# Reviewing antibody swaps against a Bacillota mRNA interferase

The antibody Fv reviewed here covered a mostly helical surface of an mRNA interferase from Bacillota. The site included an acid-rich helix near the C-terminus, a second short helical stretch, and a neighbouring strand and loops.

Target sequence: MVNKWEIYFCNLNPTQGSEQQGKRPVLVISNDAVNHVLPVSTVLPLSSVKAGHKVYPTEVFLSSKTSGLPKDSVAMCQQIRTLSHDRFENLVSTLQDVDLQDEIKEALRQYLEL

Starting design: VH: QVQLQESGPGLVKPSETLSLTCTVSGFIMDDSYLHWVRQAPGKGLEWLGVIIYGDEIYYNTPFTSRLTISVDTSKNQFSLKLSSVTAADTAVYYCARLGRYGTSHWGQGTLVTVSS VL: EIVLTQSPDFQSVTPKEKVTITCRASQSIDGFLHWYQQKPDQSPKLLIKHASRLQSGIPSRFSGSGSGTDFTLTINSLEAEDAATYYCQQSYSYPVTFGQGTKLEIK

Predicted starting complex, target first:
Amino acid sequence: MVNKWEIYFCNLNPTQGSEQQGKRPVLVISNDAVNHVLPVSTVLPLSSVKAGHKVYPTEVFLSSKTSGLPKDSVAMCQQIRTLSHDRFENLVSTLQDVDLQDEIKEALRQYLEL
Amino acid sequence: QVQLQESGPGLVKPSETLSLTCTVSGFIMDDSYLHWVRQAPGKGLEWLGVIIYGDEIYYNTPFTSRLTISVDTSKNQFSLKLSSVTAADTAVYYCARLGRYGTSHWGQGTLVTVSS
Amino acid sequence: EIVLTQSPDFQSVTPKEKVTITCRASQSIDGFLHWYQQKPDQSPKLLIKHASRLQSGIPSRFSGSGSGTDFTLTINSLEAEDAATYYCQQSYSYPVTFGQGTKLEIK
Repeated sequence: MVNKWEIYFCNLNPTQGSEQQGKRPVLVISNDAVNHVLPVSTVLPLSSVKAGHKVYPTEVFLSSKTSGLPKDSVAMCQQIRTLSHDRFENLVSTLQDVDLQDEIKEALRQYLEL
Repeated sequence: QVQLQESGPGLVKPSETLSLTCTVSGFIMDDSYLHWVRQAPGKGLEWLGVIIYGDEIYYNTPFTSRLTISVDTSKNQFSLKLSSVTAADTAVYYCARLGRYGTSHWGQGTLVTVSS
Repeated sequence: EIVLTQSPDFQSVTPKEKVTITCRASQSIDGFLHWYQQKPDQSPKLLIKHASRLQSGIPSRFSGSGSGTDFTLTINSLEAEDAATYYCQQSYSYPVTFGQGTKLEIK
């Protein structure tokens, strides 16, 4: 069962064009009422970052300790996607830091002009 | 529960180094923006600097030659050193976790007086 | 460096009146403007984040508006406990800067 603020690896195949293929970490941002009723959930992809990466306003930094991933990453609001639950593989962790949750919500509001 | 607390000497002699430590709990320092801010008596808030993700540091321009911010993630601490202090450095010093979108948690502040 | 200029510097107000405090940025900061209240001998307390988002636990008589360069904090029906100094703060770019402050006193 997929829950809000969970981090999963998701299989993005099949893809088209220049879309990145394969397994990617994602953060679930859709609410649980929807997650538990519909066969889809909305996520932010996580991308690993290198030293010196500038974190843009549409991104929120997550350390490897927080995400449970091998590397530091950013959650990318500009890459928001809705995925079928069939694409969800292993659960990695749950984002529990309320301040980071709030920062992600505000980054989404800024990006979407809500 | 997020908490930050400043500690260090309340009295520093002119020309010496002011040294403060902020002890934190309830969050991971490695993905935080951790700031030092001060306030002279009766004056406004003055930003000193930030350590970002436990690694990248920015200082406010007037302080670049005198200010050092450092972190010890194993102790959940980050620190301020301000060298060559004068009476103008007398202030309440705050540590804070400040997010880009406005989330904030502040320490209670500690008064440091620079006096002979 | 982004300069934040608050207006007024000081205001003496009667309870129950509406108070408006402005913050003007020297360049666009989109919505990256936050408002704090500070009472004597206390740390700053967040009121409004990201221009208009009321912080949890803050009374609904406080509101924020604006984007770009011009921002407003409004206190609707001022209460005696609202006597304090108010600061705006931008998080758009480093260095982080604060407005010079607005002191509200009760008549």

Nothing was measured at the bench: all structures and effects on binding were a model's predictions. Residues are numbered sequentially along each chain, without an antibody numbering scheme.

At the start, the third heavy-chain loop and the light chain lay along the target helix from Asp99 to Gln110. The first heavy-chain loop met target Ser63, Lys65 and Thr66, and the second rested on target Val55 and Phe61.

## Heavy-chain D31S

The predicted effect of heavy-chain D31S was strongly negative. Asp31 had hydrogen-bonded to target Ser63 and Thr66 and rested against Ser63 and Leu100. With serine, the antibody could not be placed reliably. A carboxylate can accept hydrogen bonds from neighbouring hydroxyls, and the shorter, neutral serine probably could not span them.

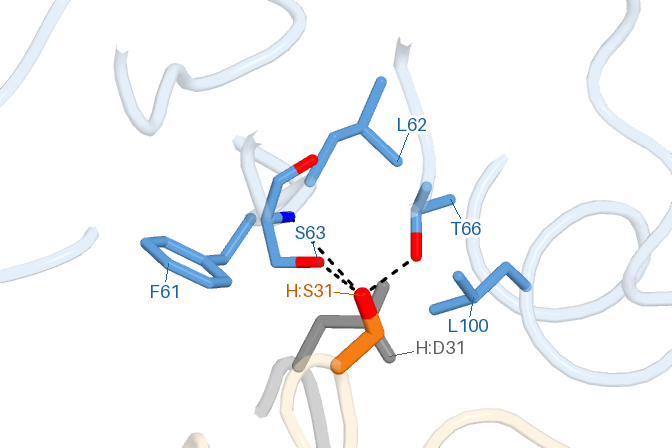
Heavy-chain D31S is shown with the old side chain in gray, the new in orange, and target residues including Ser63, Thr66 and Leu100 in blue. Here and below, any dashes link polar atoms that lie close in one sampled model; only those that persist from model to model count as bonds in the text.

## Light-chain D30E

Light-chain D30E had an essentially neutral predicted effect. Asp30 had only grazed target Gln110, whereas the longer glutamate hydrogen-bonded to it. Meanwhile, light-chain Arg53 lost its packing against target Glu106, perhaps offsetting the gain. The starting design was kept.

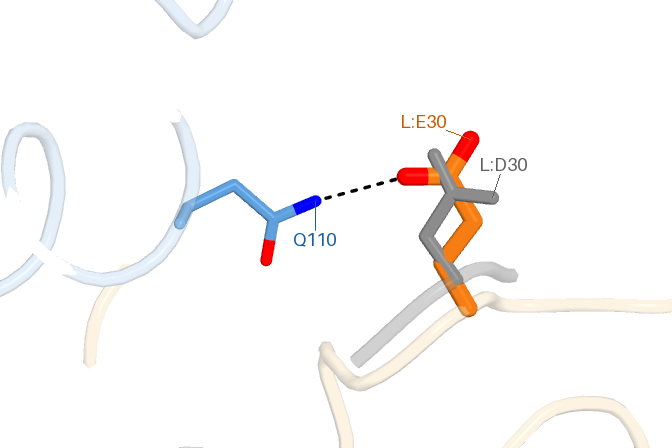
Light-chain D30E is shown beside target Gln110.

## Heavy-chain R100Y and Y101L, light-chain R53D

Combining heavy-chain R100Y and Y101L with light-chain R53D had a large negative predicted effect. Heavy-chain Arg100 and Tyr101 had both contacted target Pro57 and Glu103, with the tyrosine extending along the helix to Gln110. Light-chain Arg53 had formed a salt bridge with target Glu106. No dependable complex emerged. Removing positive charges and adding an acid probably suited this acidic helix poorly, though no swap was isolated.

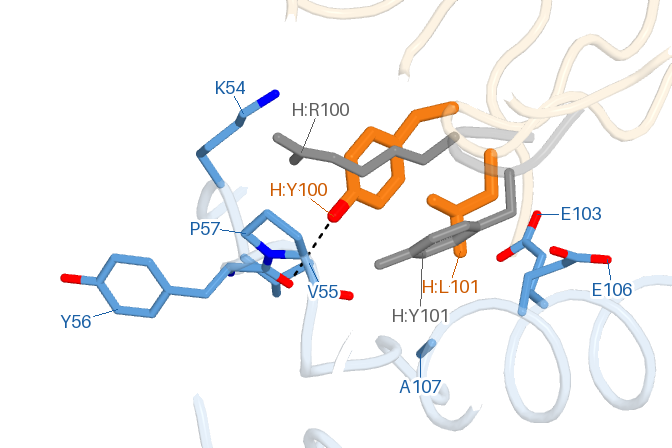
Heavy-chain R100Y and Y101L appear with target Pro57, Glu103, Glu106 and nearby residues.

## Heavy-chain D55E and R97K

For heavy-chain D55E with R97K, the predicted effect was positive. Asp55 had made no steady contact, while Glu55 brushed target Ala51 and Gly52. Lys97 kept the arginine's salt bridge to target Asp99 but lost the one to target Asp97. These contacts did not clearly explain the gain. Both swaps entered the best design so far.

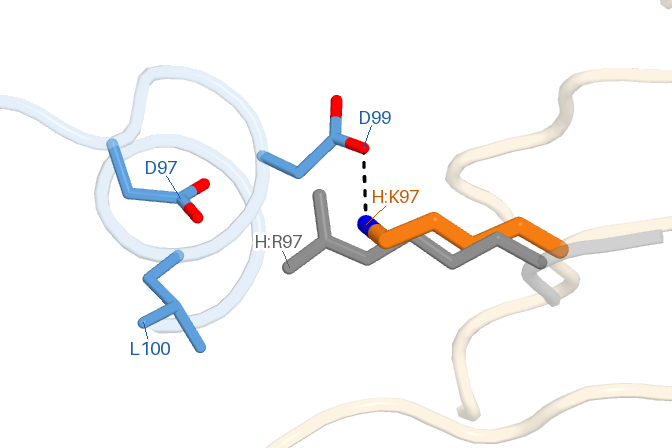
Heavy-chain R97K is drawn with target Asp97, Asp99 and Leu100.

## Heavy-chain I28T and K97R

Heavy-chain I28T and K97R together had a negative predicted effect. Arg97 regained its salt bridge to target Asp97. However, Ile28 had lain against target Lys65, and Thr28 only skimmed Ser63, Lys65 and Thr66. Lost hydrophobic contact with the lysine's carbon chain may have outweighed the restored charge pair. Neither swap was kept from this candidate.

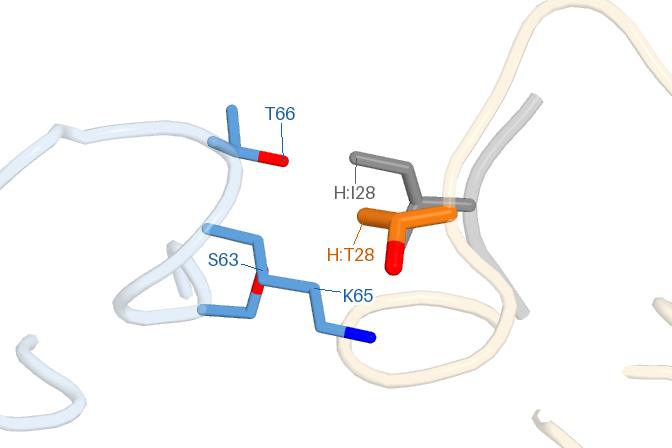
Heavy-chain I28T appears beside target Ser63, Lys65 and Thr66.

## Heavy-chain Y53I, light-chain D30Q and R53Q

The candidate with heavy-chain Y53I and light-chain D30Q and R53Q was strongly negative in predicted effect. Heavy-chain Tyr53 had rested on target Val55 and Phe61. Light-chain Arg53 had paired with target Glu106, while light-chain Asp30 scarcely reached the target. The new complex was too uncertain to interpret, leaving the lost aromatic packing and salt bridge as plausible causes.

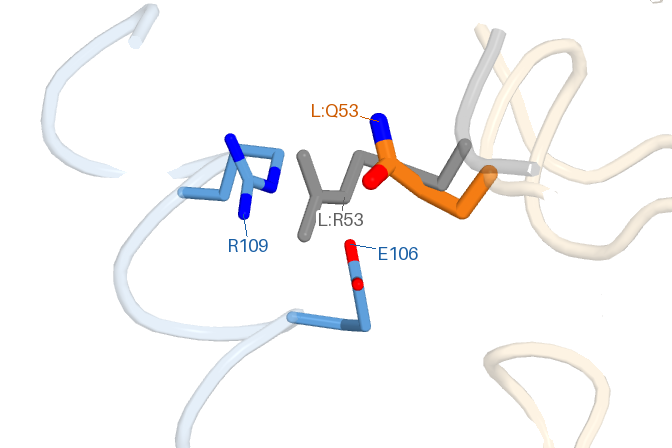
Light-chain R53Q is shown with target Glu106 and Arg109.

## Heavy-chain I28T, G99L and T103F

A large negative predicted effect followed heavy-chain I28T, G99L and T103F. Ile28 had leaned on target Lys65, Gly99 had grazed target Glu103, and Thr103 had sat against target Asp99 and Glu103, hydrogen-bonding to the latter. The model found no convincing placement. Bulky hydrophobic side chains may have crowded the loop against these acids, but the swaps' effects could not be separated.

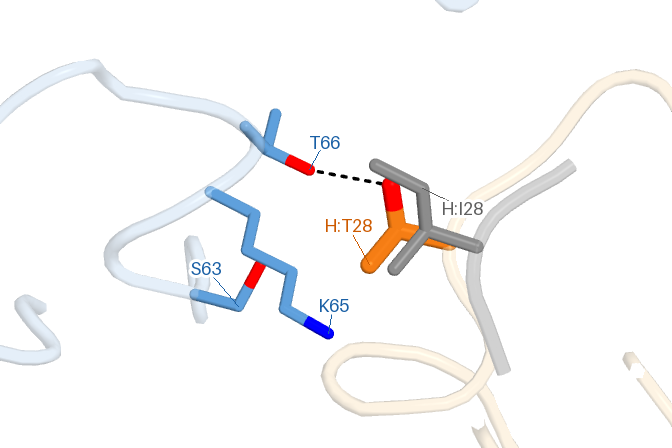
Target Ser63, Lys65 and Thr66 are drawn around heavy-chain I28T.

## Light-chain K49Y and R53D

Light-chain K49Y and R53D produced a sharply negative predicted effect. Framework Lys49 had lightly touched target Asp102 and Glu106, and Arg53 had bridged to Glu106 while lying against the like-charged target Arg109. No reliable binding arrangement was predicted. Aspartate might have complemented Arg109, but the paired swaps probably left too much negative charge facing the helix.

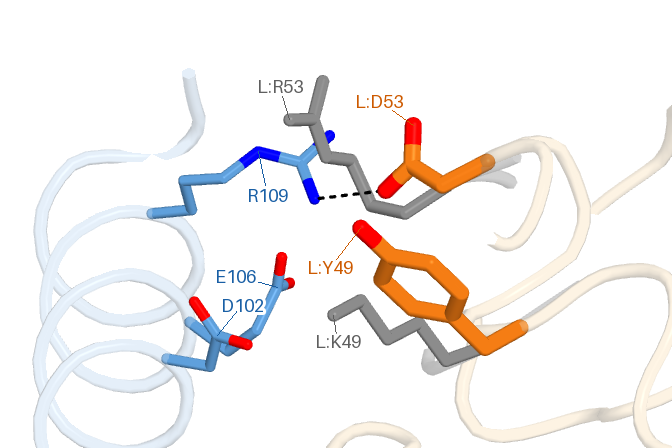
Light-chain K49Y and R53D appear with target Asp102, Glu106 and Arg109.

## Heavy-chain D30E, Y33R and G54V

With heavy-chain D30E, Y33R and G54V, the predicted effect was strongly positive. Glu30 preserved the aspartate's packing and salt bridge with target Lys65. Tyr33 had lacked a steady contact, whereas Arg33 formed a salt bridge with target Glu103. Heavy-chain position 54 made no consistent contact before or after. The new charge pair was a plausible explanation, but was not tested alone. All three swaps were carried forward.

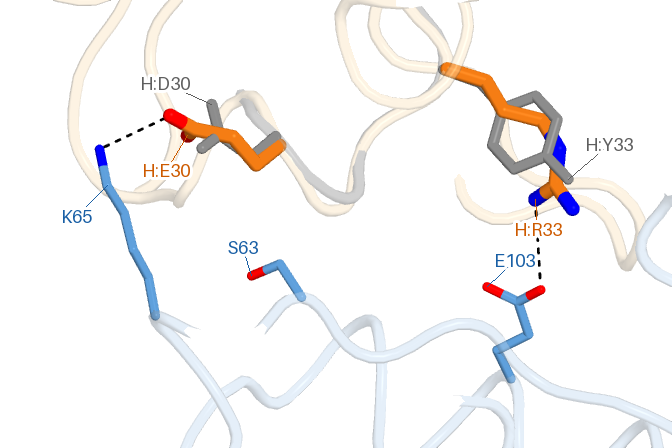
Heavy-chain D30E and Y33R are shown with target Ser63, Lys65 and Glu103.

## Heavy-chain K97R

On its own, heavy-chain K97R had a positive predicted effect. Lysine had paired only with target Asp99, while arginine's broader charged group also reached target Asp97. Heavy-chain Arg100 and Tyr101 gained backbone hydrogen bonds to target Glu103, and Tyr101 settled against it, suggesting a better-seated loop.

This candidate became the best design so far. It also suggested that D55E had driven the earlier gain alongside R97K, and I28T the loss alongside K97R, although the surrounding sequence had since changed.

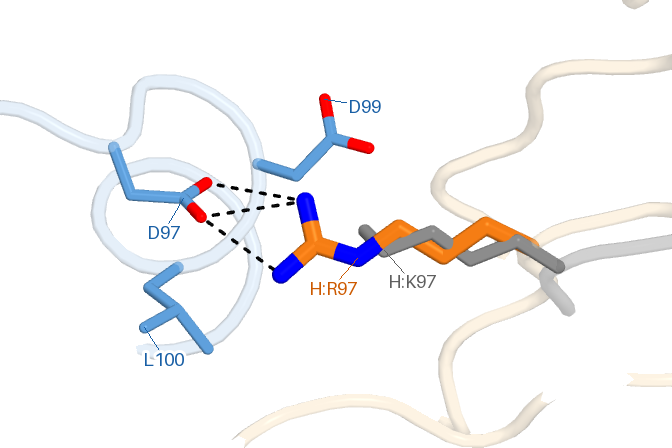
Heavy-chain K97R appears beside target Asp97, Asp99 and Leu100.

## Light-chain H50S and R53Y

The predicted effect of light-chain H50S with R53Y was strongly negative. His50 had packed against and hydrogen-bonded to target Glu106 and Gln110, which serine hardly reached. Tyr53 kept contact with target Arg109 and hydrogen-bonded to the target Leu114 backbone, but lost the Glu106 salt bridge.

Light-chain Lys49 picked up a bridge to Glu106, while heavy-chain Arg100 lost its bonds to the backbone of target Val55 and Tyr56. The replacement contacts apparently fell short of those lost.

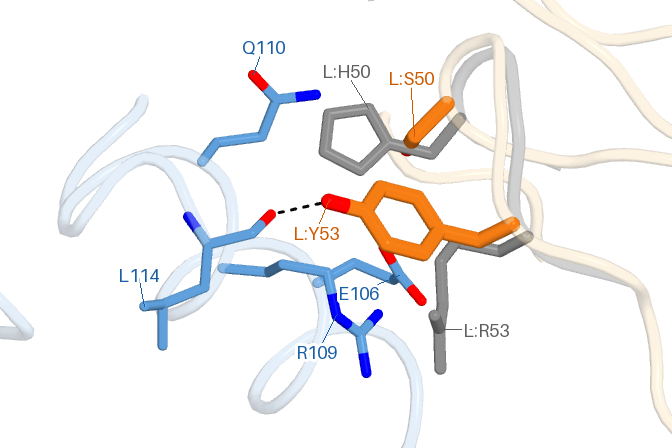
Light-chain H50S and R53Y are drawn with target Glu106, Arg109, Gln110 and Leu114.

## Heavy-chain Y101A

Heavy-chain Y101A alone had a large negative predicted effect. Alanine kept the backbone hydrogen bond to target Glu103 and contact with Glu103 and Glu106. It lost the tyrosine's bond to the target Pro57 backbone and its packing on Ala107 and Gln110. Neighbouring heavy-chain Arg100 and Gly102 also lost hydrogen bonds to the target. The ring and its hydroxyl therefore seemed to span the target's helix and loop while steadying the antibody's own loop.

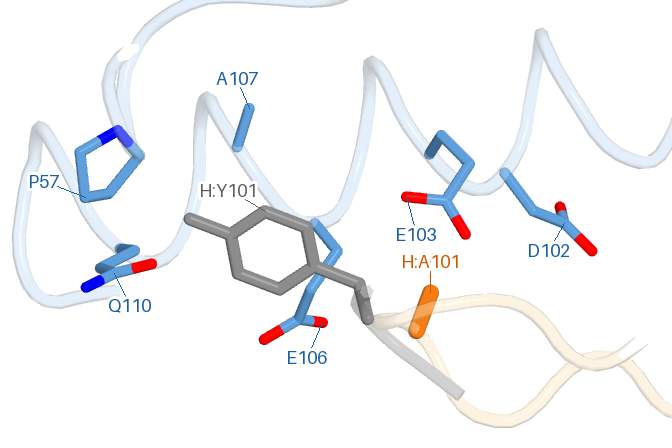
Heavy-chain Y101A is shown among target residues including Pro57, Glu103, Ala107 and Gln110.

## Heavy-chain Y53F, E55Y and R97Q

Together, heavy-chain Y53F, E55Y and R97Q gave a strongly negative predicted effect. Phe53 preserved the packing on target Phe61. Glu55 had by now rested on target Ala51, whereas Tyr55 only brushed Gly52, His53 and Phe61. Neutral Gln97 lost the salt bridges to target Asp97 and Asp99, and light-chain His50 let go of target Glu106. The missing positive charge was a likely contributor, though not isolated.

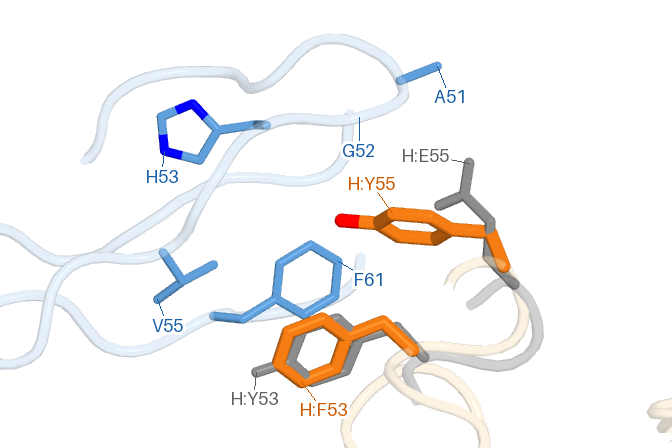
Heavy-chain Y53F and E55Y appear with target Ala51, Gly52, His53, Val55 and Phe61.

## Heavy-chain Y53F and T103I, light-chain I29V

For heavy-chain Y53F and T103I plus light-chain I29V, the predicted effect was negative. Heavy-chain Phe53 kept contact with target Phe61 and added Val55, and light-chain position 29 remained without steady contact. Ile103 packed against target Asp99 and Glu103 as threonine had, but without the hydrogen bonds to Glu103. That polar loss was the most visible possible cause. The candidate was set aside.

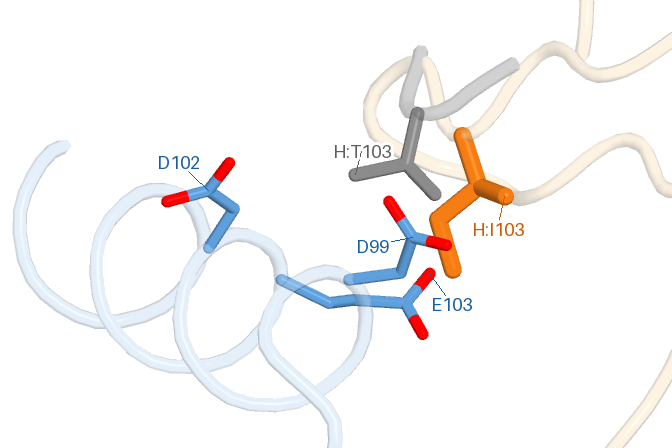
Heavy-chain T103I is drawn with target Asp99, Asp102 and Glu103.

## Heavy-chain D31Y, light-chain H50L and R53P

Heavy-chain D31Y with light-chain H50L and R53P had a strongly negative predicted effect. The swaps removed side chains that had bonded to target Ser63, Thr66, Glu106 and Gln110, and no trustworthy complex resulted. Tyrosine's bulk, leucine's lack of polar groups and proline's backbone constraint could each have contributed.

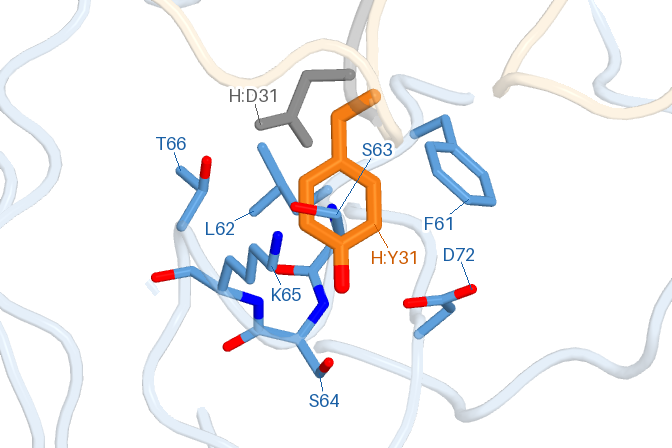
Heavy-chain D31Y is laid onto the earlier design's pose, near target Ser63, Lys65 and Thr66.

## The resulting design

The best design overall carried heavy-chain D30E, Y33R, G54V and D55E, with Arg97 restored and the light chain unchanged. Its interface was modelled confidently, and the predicted effect relative to the start was strongly positive.

Final design: VH: QVQLQESGPGLVKPSETLSLTCTVSGFIMEDSRLHWVRQAPGKGLEWLGVIIYVEEIYYNTPFTSRLTISVDTSKNQFSLKLSSVTAADTAVYYCARLGRYGTSHWGQGTLVTVSS VL: EIVLTQSPDFQSVTPKEKVTITCRASQSIDGFLHWYQQKPDQSPKLLIKHASRLQSGIPSRFSGSGSGTDFTLTINSLEAEDAATYYCQQSYSYPVTFGQGTKLEIK

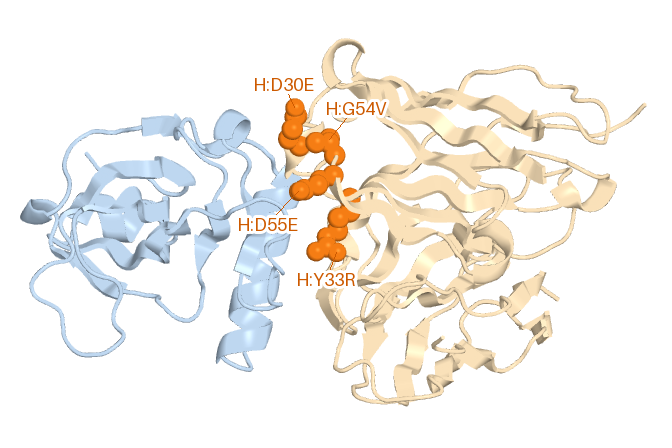
The whole final complex shows the target in pale blue, the antibody in pale orange, and side chains that differ from the start as orange spheres.

## What the predictions favored

Along the target's acidic helix, the predictions favored positive charge and hydrogen-bonding groups. Single swaps gave the clearest support to heavy-chain Arg97 facing target Asp97 and Asp99, and heavy-chain Tyr101 between target Pro57 and the helix. Beside the helix, they supported heavy-chain Asp31 at target Ser63 and Thr66.

Combined swaps less directly favored heavy-chain Thr103 at target Glu103, and light-chain His50 and Arg53 around target Glu106. The best design also kept a heavy-chain aromatic at 53 against target Phe61, with a hydrophobic residue at 28 and an acid at 30 around target Lys65. Heavy-chain Glu30, Arg33 and Val54 were favored as a set, although the Arg33 salt bridge was not among the final design's steady contacts.

The changes to avoid, on these predictions, were shrinking heavy-chain Asp31 or Tyr101, and combinations that removed positive charge opposite the helix or replaced hydrogen-bonding side chains with hydrophobic ones.